# Changing a nanobody's interface with a Cytophagales thymidylate synthase

The target is a thymidylate synthase from Cytophagales, possibly just one domain of it. The site spans helices, a strand and nearby loops, mixing hydrophobic side chains with acidic ones.

Target sequence: MSTKYKLSDQQVSTSFSEESVILNHTKGTYYNLNEVGTLIWNVLQKQEADAPFLAEKVAEEYDVSAHECLPDIQSVLDDLVNEQLVEKIQ

Starting nanobody: EVQLVESGGGLVQPGRSLTLSCAASGFTVGLSAMGWYRQAPGKQRELVAAISREKINYADSVKGRFTISRDNAKNSIYLQMNSLRPEDTALYYCAAKLAFNIFDKTYWGQGTQVTVSS

Structure prediction before any mutation:
């Protein structure tokens, strides 16, 4: 059973080109995402997703396997949750 | 946990070669921006070479002498240092910015000493 994730109401974001800037407007903190991080962010803007789904999306765009990058994906999702930019869904 | 472990430093004579290695764990090297930095006593830390998915950059002082490379299967990067000079003497650090880096954090190894002396 995989944990799904969605964007938090405590953030606003804007994307330009291949990068994103996110503001946690409750904490007043800014965050930047590079191209690979923005890919994950854009998926979450359109739908709820679990880590395996996000890893597959990365593997479709970049020369890595989903298995190789899954730990990286889980790590960034944990960071996003801890920063209240993303929420876990039951 | 992110870890970077440098190796391959040592004492060598001018004109000789060394290969530095940086073994990474806790993240995927092939998706990350990585590089080698060096710091001589009393000087600021400076970029030596950087490698990302699509490009390689070198400091002017090492162009043509040093080569950075990546081995995704070993999750490692390397620095081949040829025609070493006394001014290349420094503590050499491996550095990484992860592909999924919301904090703009740079991870550093502990460094490996290179000493070029007669």

All structures and binding effects here are computed predictions, not laboratory measurements. Residues are numbered sequentially along each chain, without an antibody numbering scheme. Each design is made from and compared with the reference, the best design so far.

## 1. F27R+F100Y+F103T

F27R+F100Y+F103T is expected to be a much weaker binder than the starting nanobody. In the reference's CDR3, Phe100 fills a hydrophobic pocket that includes target Val36, Ile40, Val58, Ile73 and Val76, while Phe103 rests against target Tyr31, Asp79 and Glu83. CDR1's Phe27 only grazes target Asp72. The variant has no reliable placement, and no single change can be blamed.

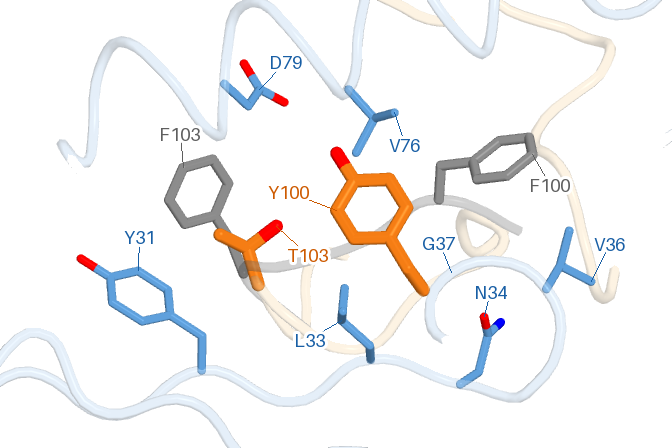
F100Y and F103T overlaid on the reference pose near target Tyr31, Val36 and Val76, with old side chains gray, new ones orange and target residues blue. The close-ups each come from a single predicted structure, whose polar contacts are dashed; the text goes by what most predictions agree on, which may be fewer bonds.

## 2. A99L

A99L, in CDR3, is expected to give a weaker binder. Ala99 touches target Val36 and makes a backbone hydrogen bond to target Asn34. Leucine may be hard to accommodate in this version of the loop, though its position is uncertain.

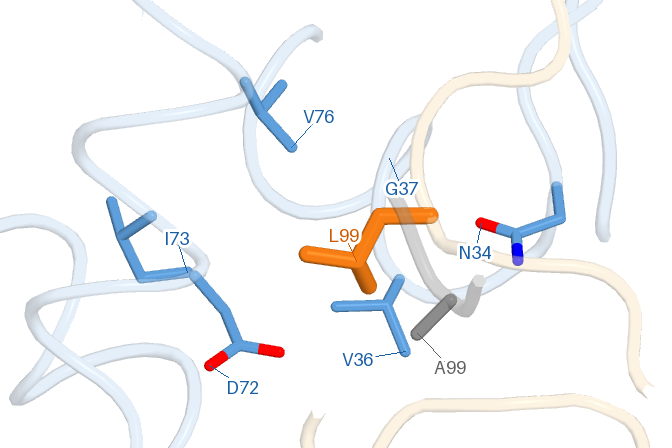
A99L beside target Asn34, Val36 and Gly37.

## 3. F100R

With F100R, the nanobody is expected to be a weaker binder. No dependable pose emerges, but burying a charge among the target valines and isoleucines that surround Phe100 would probably be costly, even with target Asp72 nearby.

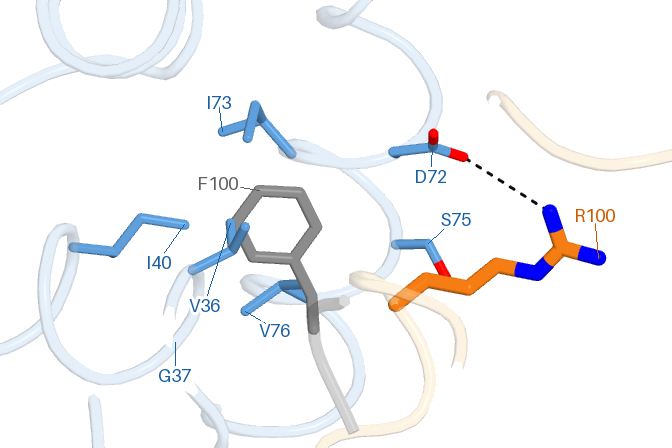
F100R with target Val36, Ile40, Asp72 and Val76.

## 4. A33I+A99L+F103E

A33I+A99L+F103E is expected to be a weaker binder. CDR1's Ala33 has no lasting target contact, and A99L is already unfavorable alone. Replacing Phe103 with glutamate could add repulsion from target Asp79 and Glu83, although the modelled complex is too uncertain to show it.

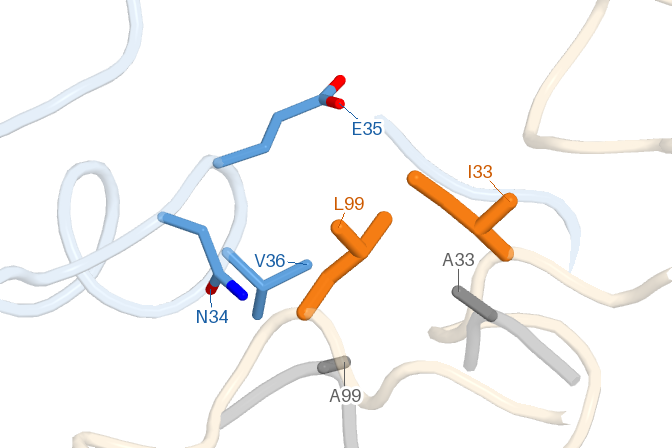
A99L and A33I with target Asn34, Glu35 and Val36.

## 5. R53V+F100H+I102V

A weaker binder is expected from R53V+F100H+I102V. In the reference, CDR2's Arg53 leans on target Tyr62, and CDR3's Ile102 meets target Leu33, Asp79 and Leu80. The valines shorten both side chains, while histidine offers the pocket a more polar ring. Any of these could matter, and the new contacts are unresolved.

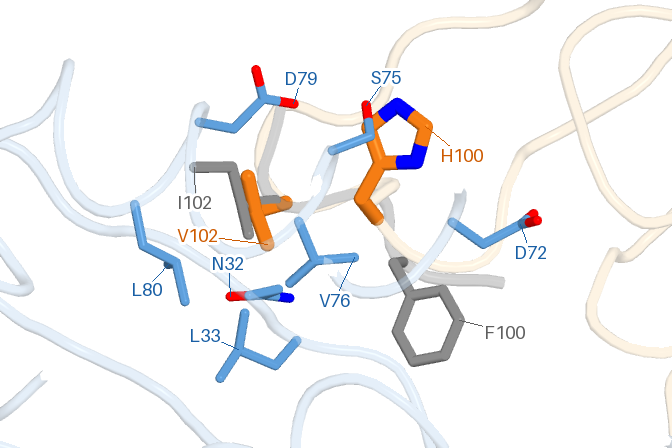
F100H and I102V near target Leu33, Val76 and Leu80.

## 6. I102R

I102R is expected to bind about as well as the reference. Arg102 trades isoleucine's packing for contact with target Tyr31 and a salt bridge to target Glu83, but approaches the target's positive Lys27. The pose shifts: binder Leu31 gains a backbone hydrogen bond to target Asn34, while binder Thr28 and Ala99 lose bonds to target Glu68 and Asn34. Gains and losses seem to cancel, and the change is not kept.

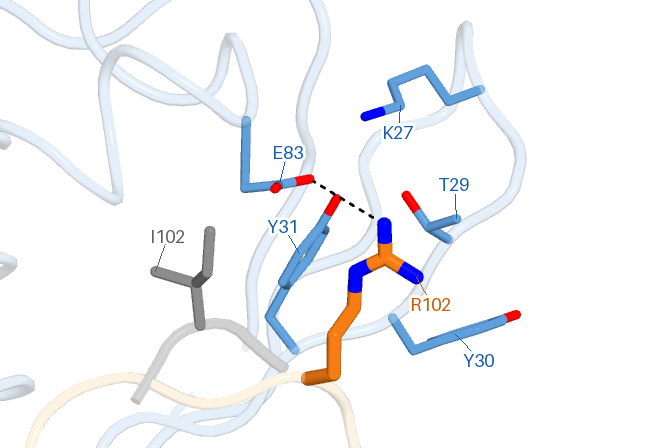
I102R near target Lys27, Tyr31 and Glu83, with the old binder overlaid on the new pose.

## 7. F100L

F100L is expected to be a comparable binder. Leucine only brushes target Val76, giving up most of the ring's contacts. Elsewhere, binder Leu31 gains target Val36 and binder Ile102 gains target Glu83, while hydrogen bonds to target Glu68 and Asn34 disappear. These contacts do not readily explain why the cost is so low. Phe100 stays.

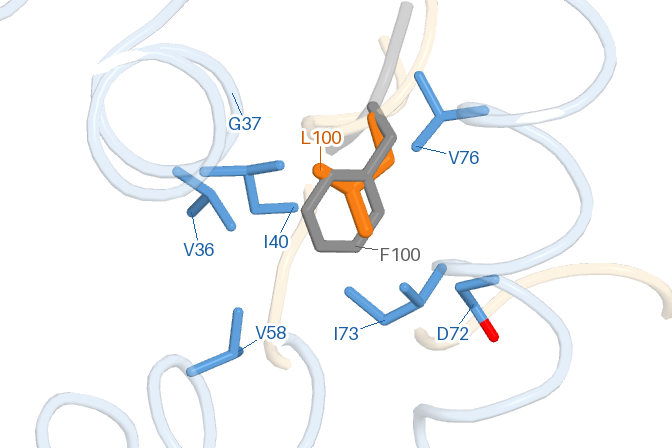
F100L with target Val36, Ile40, Ile73 and Val76.

## 8. L98V+A99R+F100M

Together, L98V+A99R+F100M are expected to make a much weaker binder. The reference's Leu98 skims target Asn34, and its Ala99 sits against target Val36. A long, charged residue at 99 beside a lost ring at 100 may disrupt CDR3's fit, but there is no trustworthy pose to confirm this.

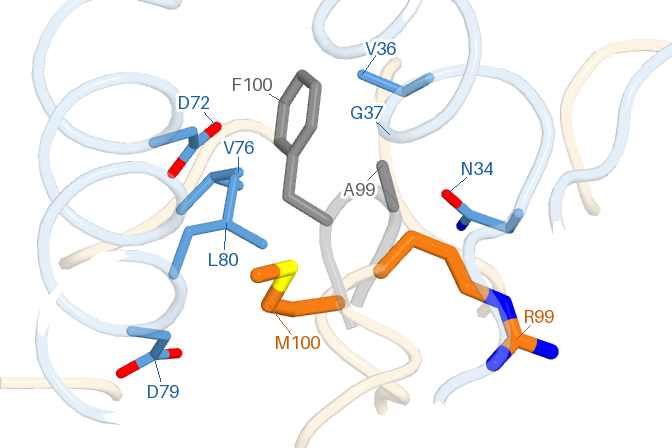
F100M and A99R near target Asn34, Val36 and Val76.

## 9. L31F

L31F alone is expected to yield a much weaker binder. CDR1's Leu31 nestles against target Tyr62 and Val64, whereas the variant cannot be placed reliably. Since phenylalanine is also hydrophobic, the likely problem is its size or flat shape.

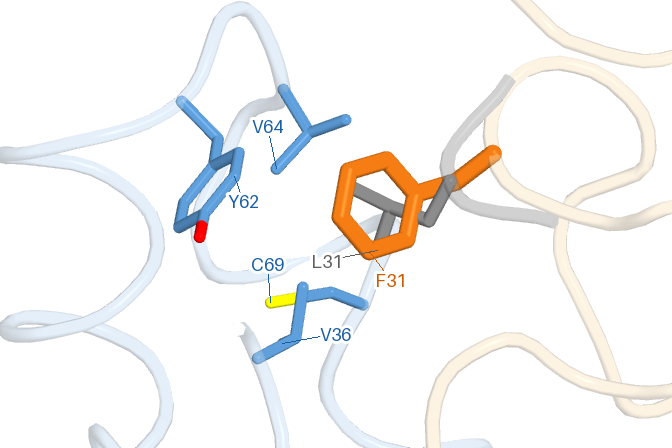
L31F beside target Val36, Tyr62 and Val64.

## 10. T28L

The T28L design is expected to be a weaker binder. CDR1's Thr28 hydrogen-bonds to the backbone of target Glu68 and uses both its side chain and backbone to bond with target Asp72. Leucine's placement is unclear, but its lack of a hydroxyl plausibly explains the loss.

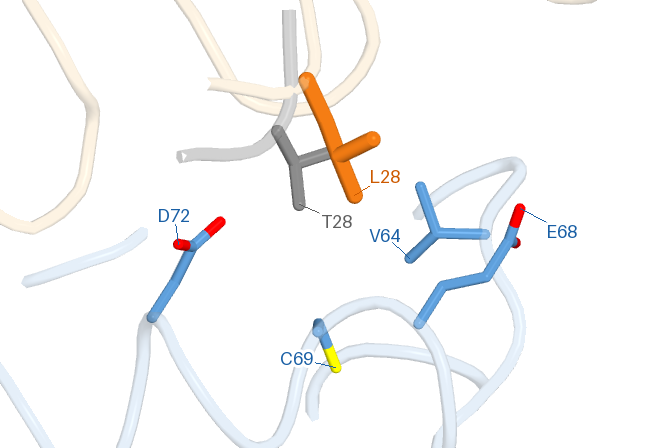
T28L near target Glu68 and Asp72.

## 11. N101S

N101S is expected to be a stronger binder and becomes the reference. In CDR3, Asn101 only grazes target Asn32, and serine makes similarly faint contact with target Asn32, Leu33 and Val76. The benefit may be indirect: binder Arg53 gains a salt bridge to target Glu35, and binder Ile102 reaches target Glu83. Perhaps the smaller residue lets the loop settle differently.

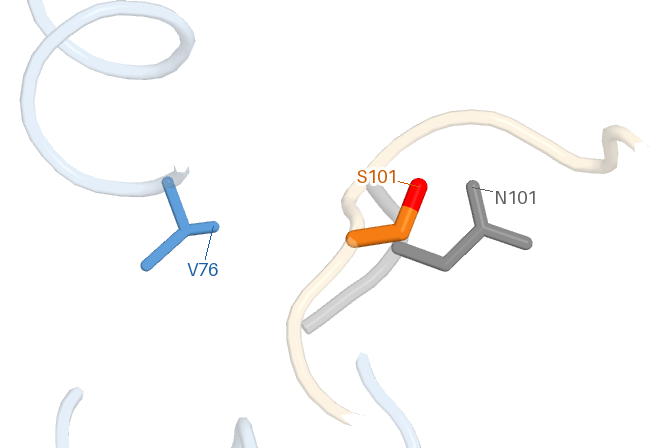
N101S beside target Val76.

## 12. F27K+L31W+F100T

Against the new reference, F27K+L31W+F100T is expected to be a much weaker binder. It has no convincing pose. Tryptophan adds bulk at binder position 31, where phenylalanine fares poorly, and threonine is small and polar for Phe100's pocket. The effect of lysine at the peripheral position 27 cannot be separated out.

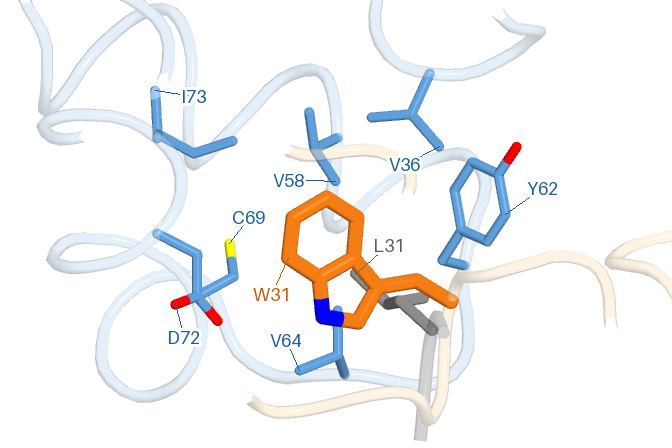
L31W among target Val58, Tyr62 and Val64.

## 13. F100M

F100M is expected to produce a weaker binder. Methionine keeps contact with target Val36, Ile40, Asp72, Ile73 and Val76 but loses Val58. Lost contact alone is a poor explanation, since leucine gives up more in design 7 without a clear penalty. Methionine's flexibility may contribute.

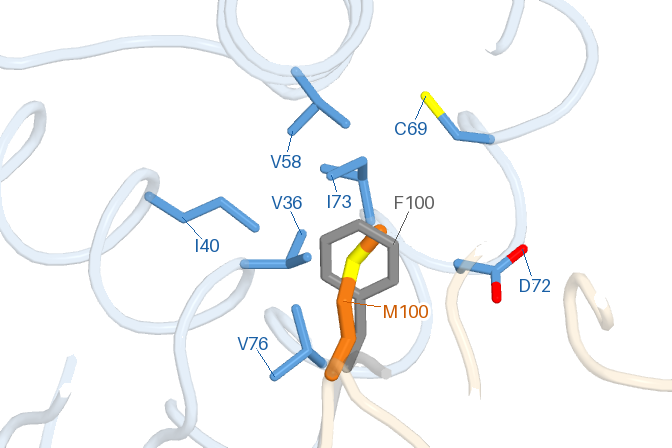
F100M among target Val36, Ile40, Val58 and Ile73.

## 14. A33S+A99L+F100Y

A33S+A99L+F100Y is expected to be a stronger binder, and these changes join N101S in the reference. Ser33, like alanine, has no steady target contact. Leu99 replaces alanine's backbone bond to target Asn34 with backbone-to-backbone bonds to target Val36 and Gly37, and lies against target Asn34, Glu35 and Val36.

Tyr100 loses target Ile40, Val58 and Ile73, but keeps Val36 and Val76 and adds a hydrogen bond to target Asp72. Binder Leu31 gains target Val58 and Asp72. Binder Arg53 exchanges its salt bridge with target Glu35 for a bond to target Glu61's backbone, while binder Thr28 releases target Glu68.

A99L alone is unfavorable in the starting nanobody, so its effect probably depends on its neighbors. The credit belongs to the combination.

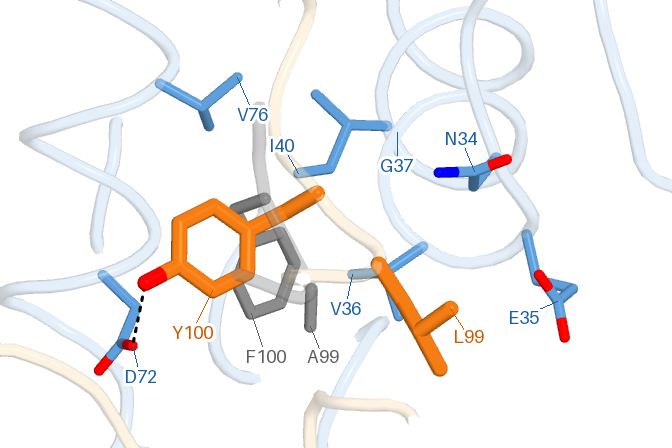
F100Y and A99L with target Asn34, Val36, Gly37 and Asp72.

## 15. T28V+L31D+I102A

A much weaker binder is expected with T28V+L31D+I102A. Its pose is uncertain, but each change has a plausible cost. Valine removes the hydroxyl that bonds to target Asp72, aspartate brings negative charge toward that same acid and target Val58 and Val64, and alanine offers little to target Leu33 and Leu80.

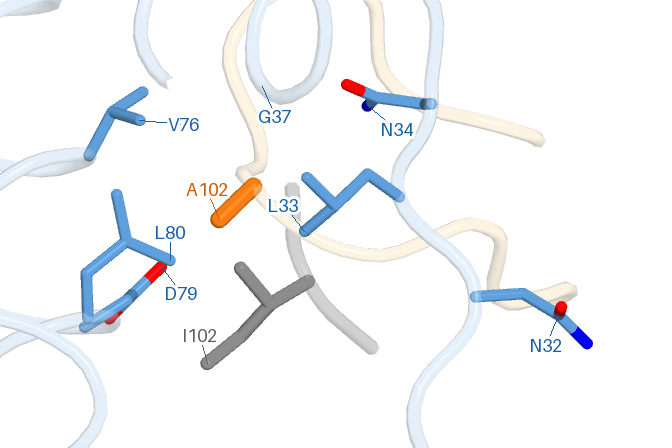
I102A near target Leu33, Asp79 and Leu80.

## 16. L99A+Y100F+I102V

L99A+Y100F+I102V is expected to be a much weaker binder. The pose shifts, moving Phe100 onto the target patch that Ile102 held, around Leu33 and Leu80. Val102 retains only target Tyr31, and binder Phe103 loses target Asp79 and Glu83. Ala99 bonds to target Asn34 instead of Val36 and Gly37. New contacts, including a salt bridge from binder Lys55 to target Glu18, apparently do not compensate.

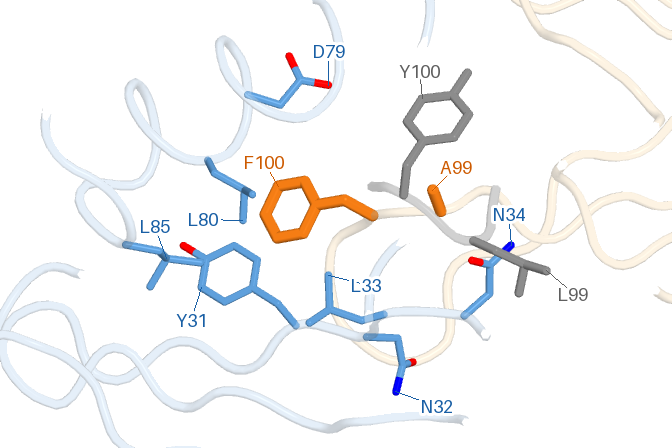
Y100F and L99A near target Leu33, Asn34 and Leu80, with the old binder overlaid on the new pose.

## What this target wants from a binder

Design 14 is the best overall, carrying A33S+A99L+F100Y+N101S. It is expected to be a much stronger binder than the start, with moderate confidence in its predicted interface.

Final nanobody: EVQLVESGGGLVQPGRSLTLSCAASGFTVGLSSMGWYRQAPGKQRELVAAISREKINYADSVKGRFTISRDNAKNSIYLQMNSLRPEDTALYYCAAKLLYSIFDKTYWGQGTQVTVSS

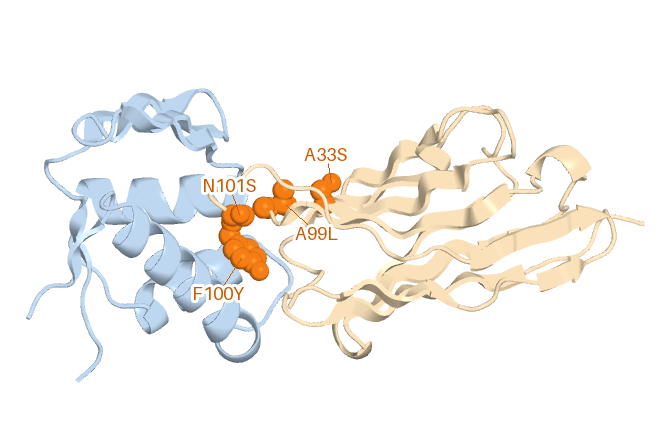
The final complex, with the target pale blue, the binder pale orange and the changed side chains as orange spheres.

The predictions favor a largely hydrophobic CDR3 with well-placed hydrogen bonds. Leu99 and Tyr100 are favored in combination, covering target Val36 and Val76 while bonding to the target's backbone and Asp72. Serine is preferred to asparagine at 101. Ile102 covers target Leu33 and Leu80, and Phe103 rests on target Asp79 and Glu83. There is some latitude, as the starting nanobody tolerates leucine at 100 or arginine at 102.

In CDR1, the predictions favor threonine's hydroxyl at 28, facing target Asp72, and a leucine-sized side chain at 31, against target Val58, Tyr62 and Val64. Polar contacts complete the modelled interface: binder Arg53 forms a salt bridge with target Glu61, and the nanobody's framework Asn72 hydrogen-bonds to target Asp63.

Single changes argue against phenylalanine at binder position 31, leucine at 28, and arginine or methionine at 100. Adding acids at 31 or 103 and shortening Ile102 also look unfavorable, though only combined changes test them. Leucine at 99 is best avoided in the otherwise unchanged nanobody, since the predictions favor it only alongside the other retained changes.